# Minibinder substitutions against a bacterial SGNH hydrolase-type esterase

The target was a bacterial SGNH hydrolase-type esterase domain-containing protein.

Target sequence: MKKLIFAGLTAVLISLSACNCNEPTKVACVGDSITEGAGVWPQSELAYPVVLDSLLGDQYNVLNLGRSATTMLRDGDFPYWTAKEFSNVFAYEPEVIIIKLGTNDTKPQNWDAAKYESSYQAMIDTFNTIPANPQIFVCLPVPVFETKWGINDSTVVNGVIPTVKKIAERNNLPVIDLYEPMLDKGEMFFDSIHPDAQGAAAMAEIIAGEIL

Starting binder sequence: QEMTENEKLYLAGLRTRIAEMQADPDYSDEILDLADKGMELLDNGATVVDMMDLQQEYPEFMALVQSPD

Folding the sequences together gives this model.
């Protein structure tokens, strides 16, 4: 009796220690104001990374590391590279990174296709140093339905999108297309650039479908 | 024409947070001056689009307002 119970307890302990489950997969959403949730309230519930966290369920933990006005460009007017959120990516040690940067890069004072490409590659190379060896997804940004603050759709279509596709192919990374599915959803972008809660939810649905 | 419910909630949320910041003695004078600017815009009937103009000019301030930790 006691020997059988002791053997059973040993088997249970081995099974528990062999169960390598228990921590959710860490997902970092890297981006700008659209990732941060500018214009939705509260951001803690309605920003697309938060909606994504809910859609992915308890096996995932999504951290919103969006920072308003930031660029992929290292020499842009506000580089993501200098934001606290950039440092927080490394502190978080994510297993998945979803990059959505390029919208602010389209401003004429920023845009340089060769520098955008080299900055993007540098960010991928830097994230690849993270110990968890993250799976990196790269997003084609949402449409710009009207030019504001210099942010423009022509540069999204002719500059950002081709460059992101080139980077993805070079690095064998999955692409998440947020452009084409949103083209007929301009009413969900309250200032033609930033999604409302419906637009954020639609983005989260697309992203979730690519990750699961 | 009419503001959506999300737009109304957003502007009301910004007003509440900016008022809390104005009452907090730990914020710097620079941040408090921007809080006063934001409240003045809201008192003058700023729309969500007007507040996105402020977001573009002072993104770090607006991050404090929208995502306080």
């Amino acid at each position: 009796m006691k020997k059988l119970i002791f053997a059973g307890l040993t088997a249970v302990l081995i099974s528990l220690s062999a169960c390598n489950c228990n921590e959710p997969t860490k997902v970092a959403c890297v981006g700008d104001s659209i990732t941060e949730g500018a214009g939705v309230w509260p951001q803690s519930e309605l920003a697309y990374p938060v909606v994504l966290d809910s859609l992915l369920g308890d096996q995932y933990n999504v951290l919103n590391l969006g920072r308003s006005a930031t660029t992929m460009l290292r020499d842009g007017d506000f580089p993501y590279w200098t934001a606290k959120e950039f440092s927080n990516v490394f502190a978080y040690e994510p297993e998945v990174i979803i990059i959505k940067l390029g919208t602010n890069d389209t401003k004429p004072q920023n845009w340089d296709a060769a520098k955008y490409e080299s900055s993007y590659q540098a960010m991928i190379d830097t994230f690849n140093t993270i110990p968890a060896n993250p799976q990196i997804f790269v997003c084609l940004p949402v449409p710009v339905f009207e030019t504001k603050w210099g942010i423009n759709d022509s540069t999204v279509v002719n500059g950002v999108i081709p460059t992101v596709k080139k980077i993805a192919e070079r690095n064998n990374l999955p692409v998440i297309d947020l452009y084409e599915p949103m083209l007929d959803k301009g009413e969900m972008f309250f200032d033609s650039i930033h999604p409302d809660a419906q637009g954020a939810a639609a983005m989260a649905e697309i992203i979730a479908g690519e990750i699961l | 024409q009419e503001m959506t419910e999300n737009e109304k909630l957003y502007l009301a949320g910004l007003r509440t947070r900016i008022a809390e910041m104005q009452a907090d003695p730990d914020y710097s004078d620079e941040i408090l001056d921007l809080a006063d600017k934001g409240m003045e815009l809201l008192d003058n009937g700023a729309t969500v689009v007007d507040m996105m103009d402020l977001q573009q000019e002072y993104p770090e301030f607006m991050a404090l307002v929208q995502s306080p930790d």

Every structure and binding outcome described here was predicted by computation, not measured.

## Met52→Phe

Met52, on binder helix 3, lay against target Trp149, Phe190 and His194. With phenylalanine there, predicted binding was weaker than that of the baseline, the starting design. The ring kept those partners and reached target Ala38, but contacts around target Ser68 rearranged, with binder Gln55 and Pro59 losing their hold on it. A rigid ring may have fitted these surroundings less easily than flexible methionine.

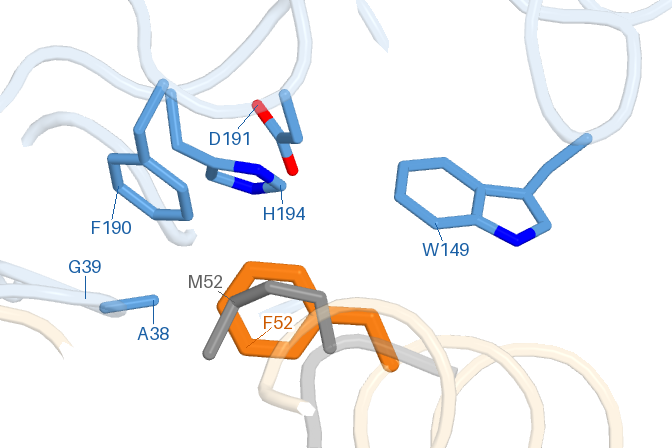
Met52→Phe, with the old side chain gray, the new one orange and target residues, including Trp149, Phe190 and His194, blue. Dashes in these pictures mark polar contacts in a single prediction; the discussion ignores those that don't recur across predictions.

## Val49→Leu + Pro59→Trp

Binder Val49 touched target Asp191, while Pro59, on helix 4, rested on target Ser68, Ala69 and Phe78. The pair appeared to impair predicted binding. No reliable bound arrangement emerged, so crowding by the larger side chains was only a possible explanation.

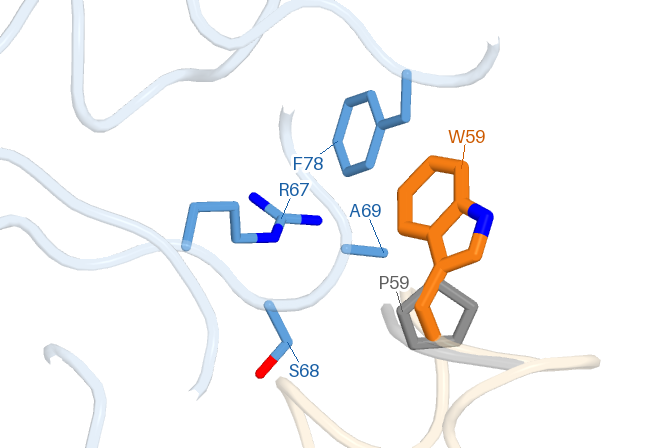
Pro59→Trp beside target Arg67, Ser68, Ala69 and Phe78.

## Gln56→Arg

Gln56, on binder helix 3, hydrogen-bonded to target Lys107 and leaned on Trp149. Arginine appeared detrimental to modelled binding. It kept the tryptophan contact but lost the hydrogen bond, and binder Gln66 stopped packing against target Gln43. Arginine cannot accept a hydrogen bond from lysine, and their like charges may have repelled.

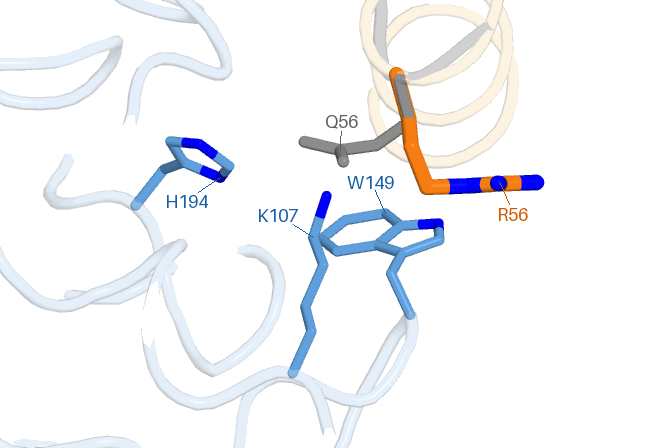
Gln56→Arg with target Lys107, Trp149 and His194.

## Tyr10→Arg

Tyr10, on binder helix 1, covered Gly39 and Trp41 in a target loop. Introduced here, arginine was a large setback for predicted binding. The variant could not be placed confidently on the target. A flexible, charged chain was probably a poor replacement for a broad ring against this loop.

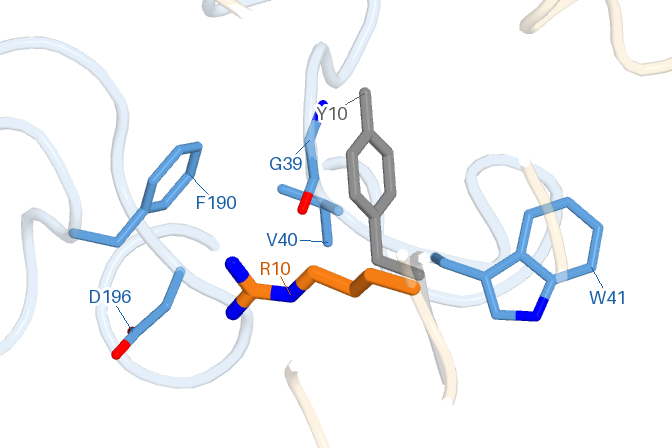
Tyr10→Arg near target Gly39, Val40 and Trp41.

## Leu9→Phe + Met52→Trp

Binder Leu9 only grazed target Trp41, whereas Met52 sat against target Trp149, Phe190 and His194. Once both aromatic residues were introduced, the design became a much weaker binder in the prediction. It had no dependable docked position. Tryptophan may have been too bulky at position 52, although its effect could not be separated from that of Phe9.

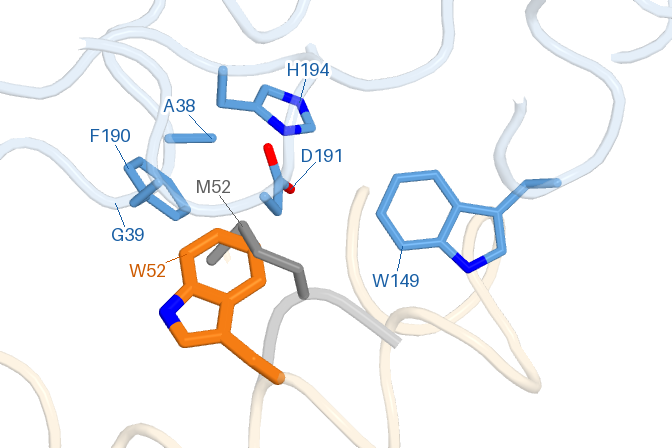
Met52→Trp among target Ala38, Trp149, Phe190 and His194.

## Tyr10→Gln

Glutamine replaced the binder tyrosine that rested on target Gly39 and Trp41. Predicted binding deteriorated sharply. The complex was too uncertain for contacts to be read. Since neutral glutamine fared badly too, arginine's charge was unlikely to be the whole explanation; both substitutions removed a large nonpolar surface.

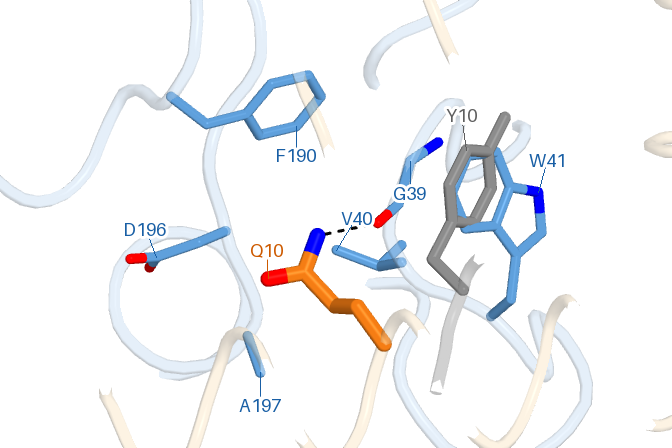
Tyr10→Gln near target Gly39, Val40, Trp41 and Phe190.

## Glu7→Trp + Gly13→Met

On binder helix 1, Glu7 brushed target Phe190 and Gly13 brushed target Trp41. This variant's computed binding was far weaker than that of the baseline. No convincing binding mode was found. These peripheral positions may have lacked room for large hydrophobic groups, though either substitution could have been responsible.

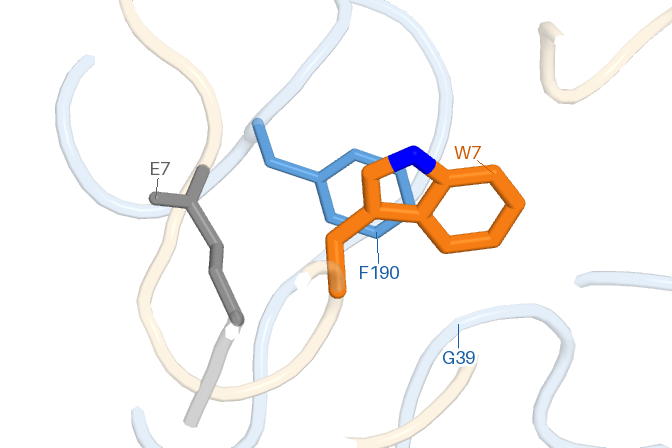
Glu7→Trp with target Gly39 and Phe190.

## Asp53→Ala + Pro59→Ala + Glu60→Trp + Gln66→Ile

Binder Asp53 hydrogen-bonded to target Trp149, Pro59 lay on target Ser68, Ala69 and Phe78, and Glu60 formed a salt bridge with target Arg67. Binder Gln66 hydrogen-bonded to target Gln43 and the Gly39 backbone. Together, the substitutions appeared to impair predicted binding severely. The binder's placement became uncertain. None of the new side chains could reproduce the original polar interactions, a plausible cause that could not be narrowed to one position.

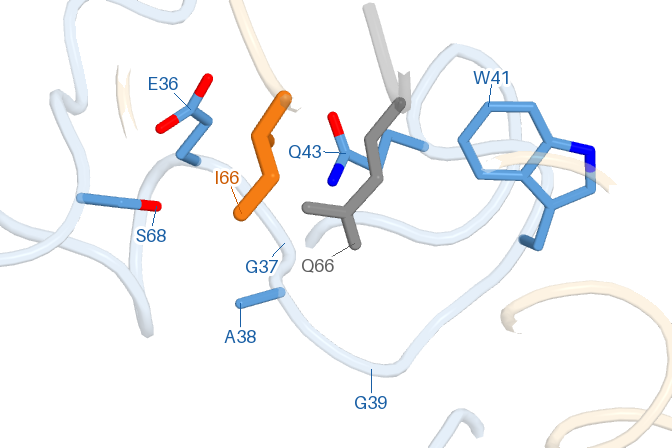
Gln66→Ile beside target Ala38, Gly39, Gln43 and Ser68.

## Tyr10→Val

A small, branched side chain took the place of the binder ring covering target Gly39 and Trp41. Valine appeared detrimental to predicted binding, though less so than arginine or glutamine. It touched both residues and target Val40, but binder Glu60 lost its salt bridge and Pro59 left target Ser68. The series suggested that nonpolar character preserved some of the fit, while tyrosine's larger surface seated the binder better.

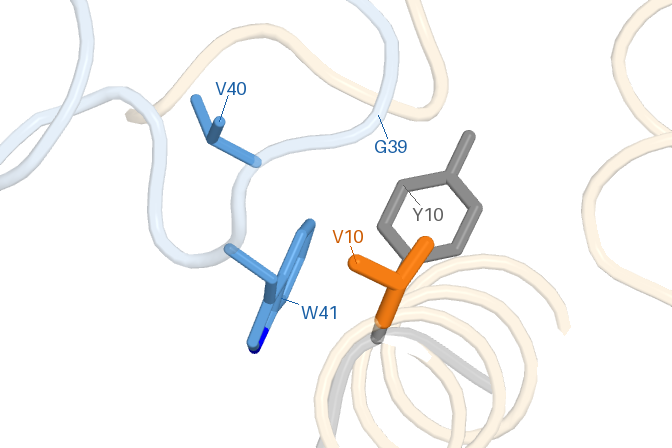
Tyr10→Val against target Gly39, Val40 and Trp41.

## Glu7→Ala + Gln55→Val + Gln66→Leu + Ser67→Tyr

Binder Gln55 hydrogen-bonded to target Ser68, and Gln66 to target Gly39 and Gln43. Binder Glu7 scarcely reached target Phe190, and Ser67, in the binder's tail, skimmed target Glu36 and Gln43. The combination was a major setback for modelled binding. It yielded no trustworthy complex. Losing the glutamine hydrogen bonds may have contributed, as may valine's low preference for helices.

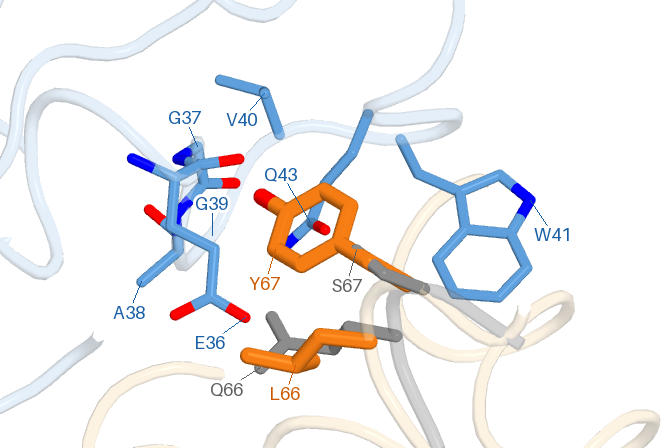
Ser67→Tyr + Gln66→Leu, laid onto the baseline's pose, near target Glu36, Gly39 and Gln43.

## Leu9→Glu + Met52→Phe

Binder Leu9 lay at the edge of target Trp41, and Met52 met target Trp149, Phe190 and His194. With both replaced, the design was predicted to be a weaker binder. Glu9 remained peripheral, Phe52 added target Ala38 and Asp191, and binder Ser67 hydrogen-bonded to target Glu36. However, binder Glu60 lost its salt bridge, and Pro59 left target Ser68 and Ala69. As with Phe52 alone, local gains seemed to come at the expense of helix 4 packing.

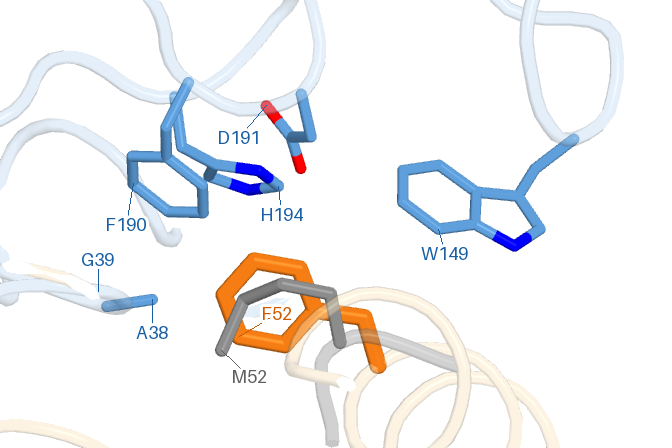
Met52→Phe with target Ala38, Trp149, Phe190, Asp191 and His194.

## Asp53→Leu + Gln66→Gly

Binder Asp53 supplied a hydrogen bond to target Trp149, and Gln66 bonded to target Gly39 and Gln43. After these substitutions, computed binding deteriorated greatly. The bound geometry was unresolved. Neither replacement offered side-chain hydrogen bonding, and glycine may also have loosened the end of helix 4.

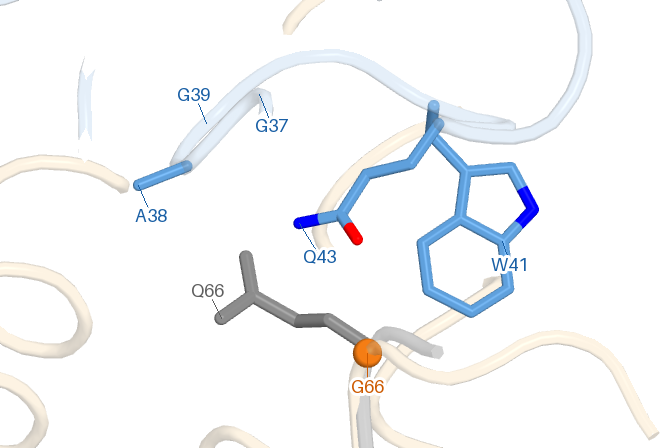
Gln66→Gly, laid onto the baseline's pose, beside target Ala38, Gly39 and Gln43.

## Ala63→Ser

Ala63, on binder helix 4, made only glancing contact with target Glu36. The serine variant's predicted binding was far stronger than that of the baseline, and it became the new baseline. Ser63 hydrogen-bonded to Glu36, with no other contacts changing. A small hydroxyl probably gave the carboxylate a partner without forcing neighbouring residues to move.

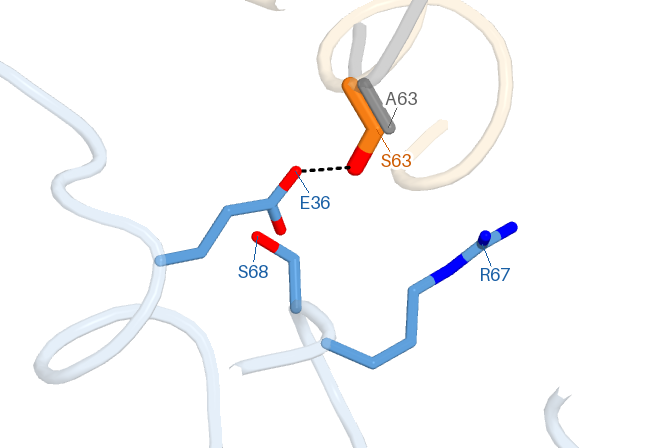
Ala63→Ser with target Glu36, Arg67 and Ser68.

## Met52→Phe + Gln55→Met + Tyr58→His + Met62→Phe

Binder Met52 contacted target Trp149, Phe190 and His194, and Gln55 hydrogen-bonded to target Ser68. Binder Tyr58, in a loop, and Met62, on helix 4, had no consistent target partner. The set appeared to improve predicted binding and was carried forward alongside Ser63.

The binder shifted on the target. Phe52 added target Ala38 and Gly39 to methionine's partners, and Phe62 settled against target Ser33, Ala38, Ser68 and Ala69. Met55 and His58 made no lasting contact. Binder Asn6 gained a hydrogen bond to the backbone of target Trp41, against which binder Leu9 now packed instead of Arg17. Binder Pro59 engaged target Phe78 but left Ala69, and Ser63 lost its bond to target Glu36.

The broad contact made by Phe62 may have supported an orientation that accommodated the previously unfavorable Phe52. No variant isolated that effect, so the gain belonged to the whole set.

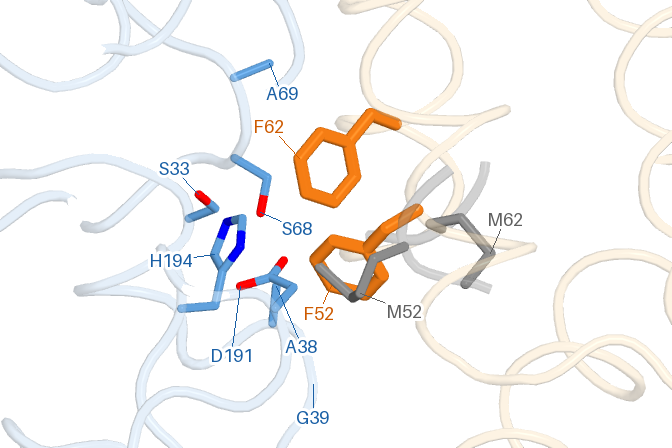
Met52→Phe + Met62→Phe with target Ser33, Ala38, Gly39, Ser68, Ala69 and His194.

## Glu7→Asp + Asp50→Glu

Neither Glu7 on binder helix 1 nor Asp50 on helix 3 held a stable target contact in this baseline. Exchanging them appeared beneficial to modelled binding, and both substitutions joined the baseline. The new residues also made no steady contact, and binder Tyr10 stopped packing against target Trp41. The substitutions altered side-chain length while preserving charge; the contacts did not explain the gain.

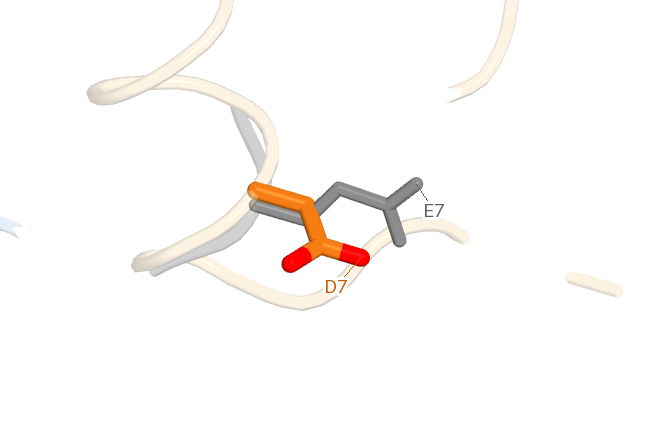
Glu7→Asp, with no target residue close enough to be drawn.

## Pro59→Ile + Ser63→Tyr

Binder Pro59 and Ser63 both rested on target Phe78, and Ser63 now hydrogen-bonded to target Arg67, with both backbone and side-chain bonding. The pair was a large setback for predicted binding and was not kept.

Ile59 touched target Ala69 and Phe78, while Tyr63 bonded to and lay along target Arg67 but lost the backbone bond and the Phe78 contact. Binder Tyr10 and Val49 gained packing, but Asn6 left target Val40. In the binder's tail, Ser67 and Pro68 lost backbone hydrogen bonds to target Arg67 and Lys84, respectively. The added bulk may have displaced the tail, costing more than the new packing returned.

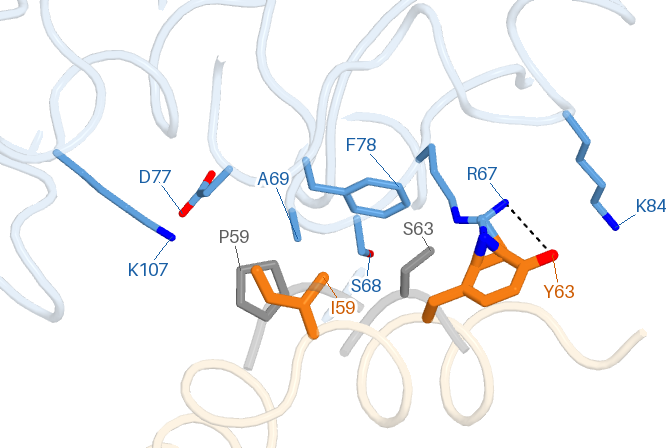
Pro59→Ile + Ser63→Tyr near target Arg67, Ala69, Phe78 and Lys84.

## The resulting design

The best design carried Glu7→Asp + Asp50→Glu + Met52→Phe + Gln55→Met + Tyr58→His + Met62→Phe + Ala63→Ser. It was predicted to bind far better than the starting binder, with a confidently modelled interface.

Final binder sequence: QEMTENDKLYLAGLRTRIAEMQADPDYSDEILDLADKGMELLDNGATVVEMFDLMQEHPEFFSLVQSPD

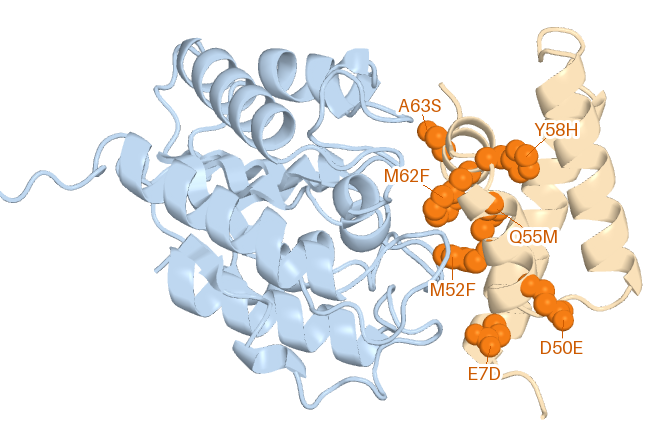
The whole final complex, with the target pale blue, the binder pale orange and side chains that differ from the start as orange spheres.

## What this target wants from a binder

The predictions favored aromatic packing against the target's loops. Binder Tyr10 covered target Ala38 and Gly39, with Asn6 bonding to the loop backbone and Leu9 resting on target Trp41. Binder Phe62 occupied the patch around target Ser33 and Ser68. Position 52 suited a hydrophobic residue against target Trp149, Phe190 and His194: methionine in the original setting, and phenylalanine only with the accompanying substitutions.

Around that packing, the predictions favored compact residues and hydrogen-bonding groups. Serine at binder position 63 was the only gain traced to a single substitution, although its partner moved from target Glu36 to Arg67. The best design also kept binder Asp53 bonded to target Trp149, Gln56 to target His194 and Gln66 to target Gln43. Binder Pro59 and Glu60 lay on target Phe78, and the tail engaged target Arg67 and Lys84, including a salt bridge from binder Asp69 to that arginine.

The predictions disfavored arginine, glutamine or valine at binder position 10 and arginine at 56. With less certainty about individual causes, they also disfavored combinations that removed Asp53, Pro59 or Gln66, or put very bulky rings at 7, 52 or 63. Extra contacts at a substituted residue were a poor guide unless the rest of the interface was checked as well.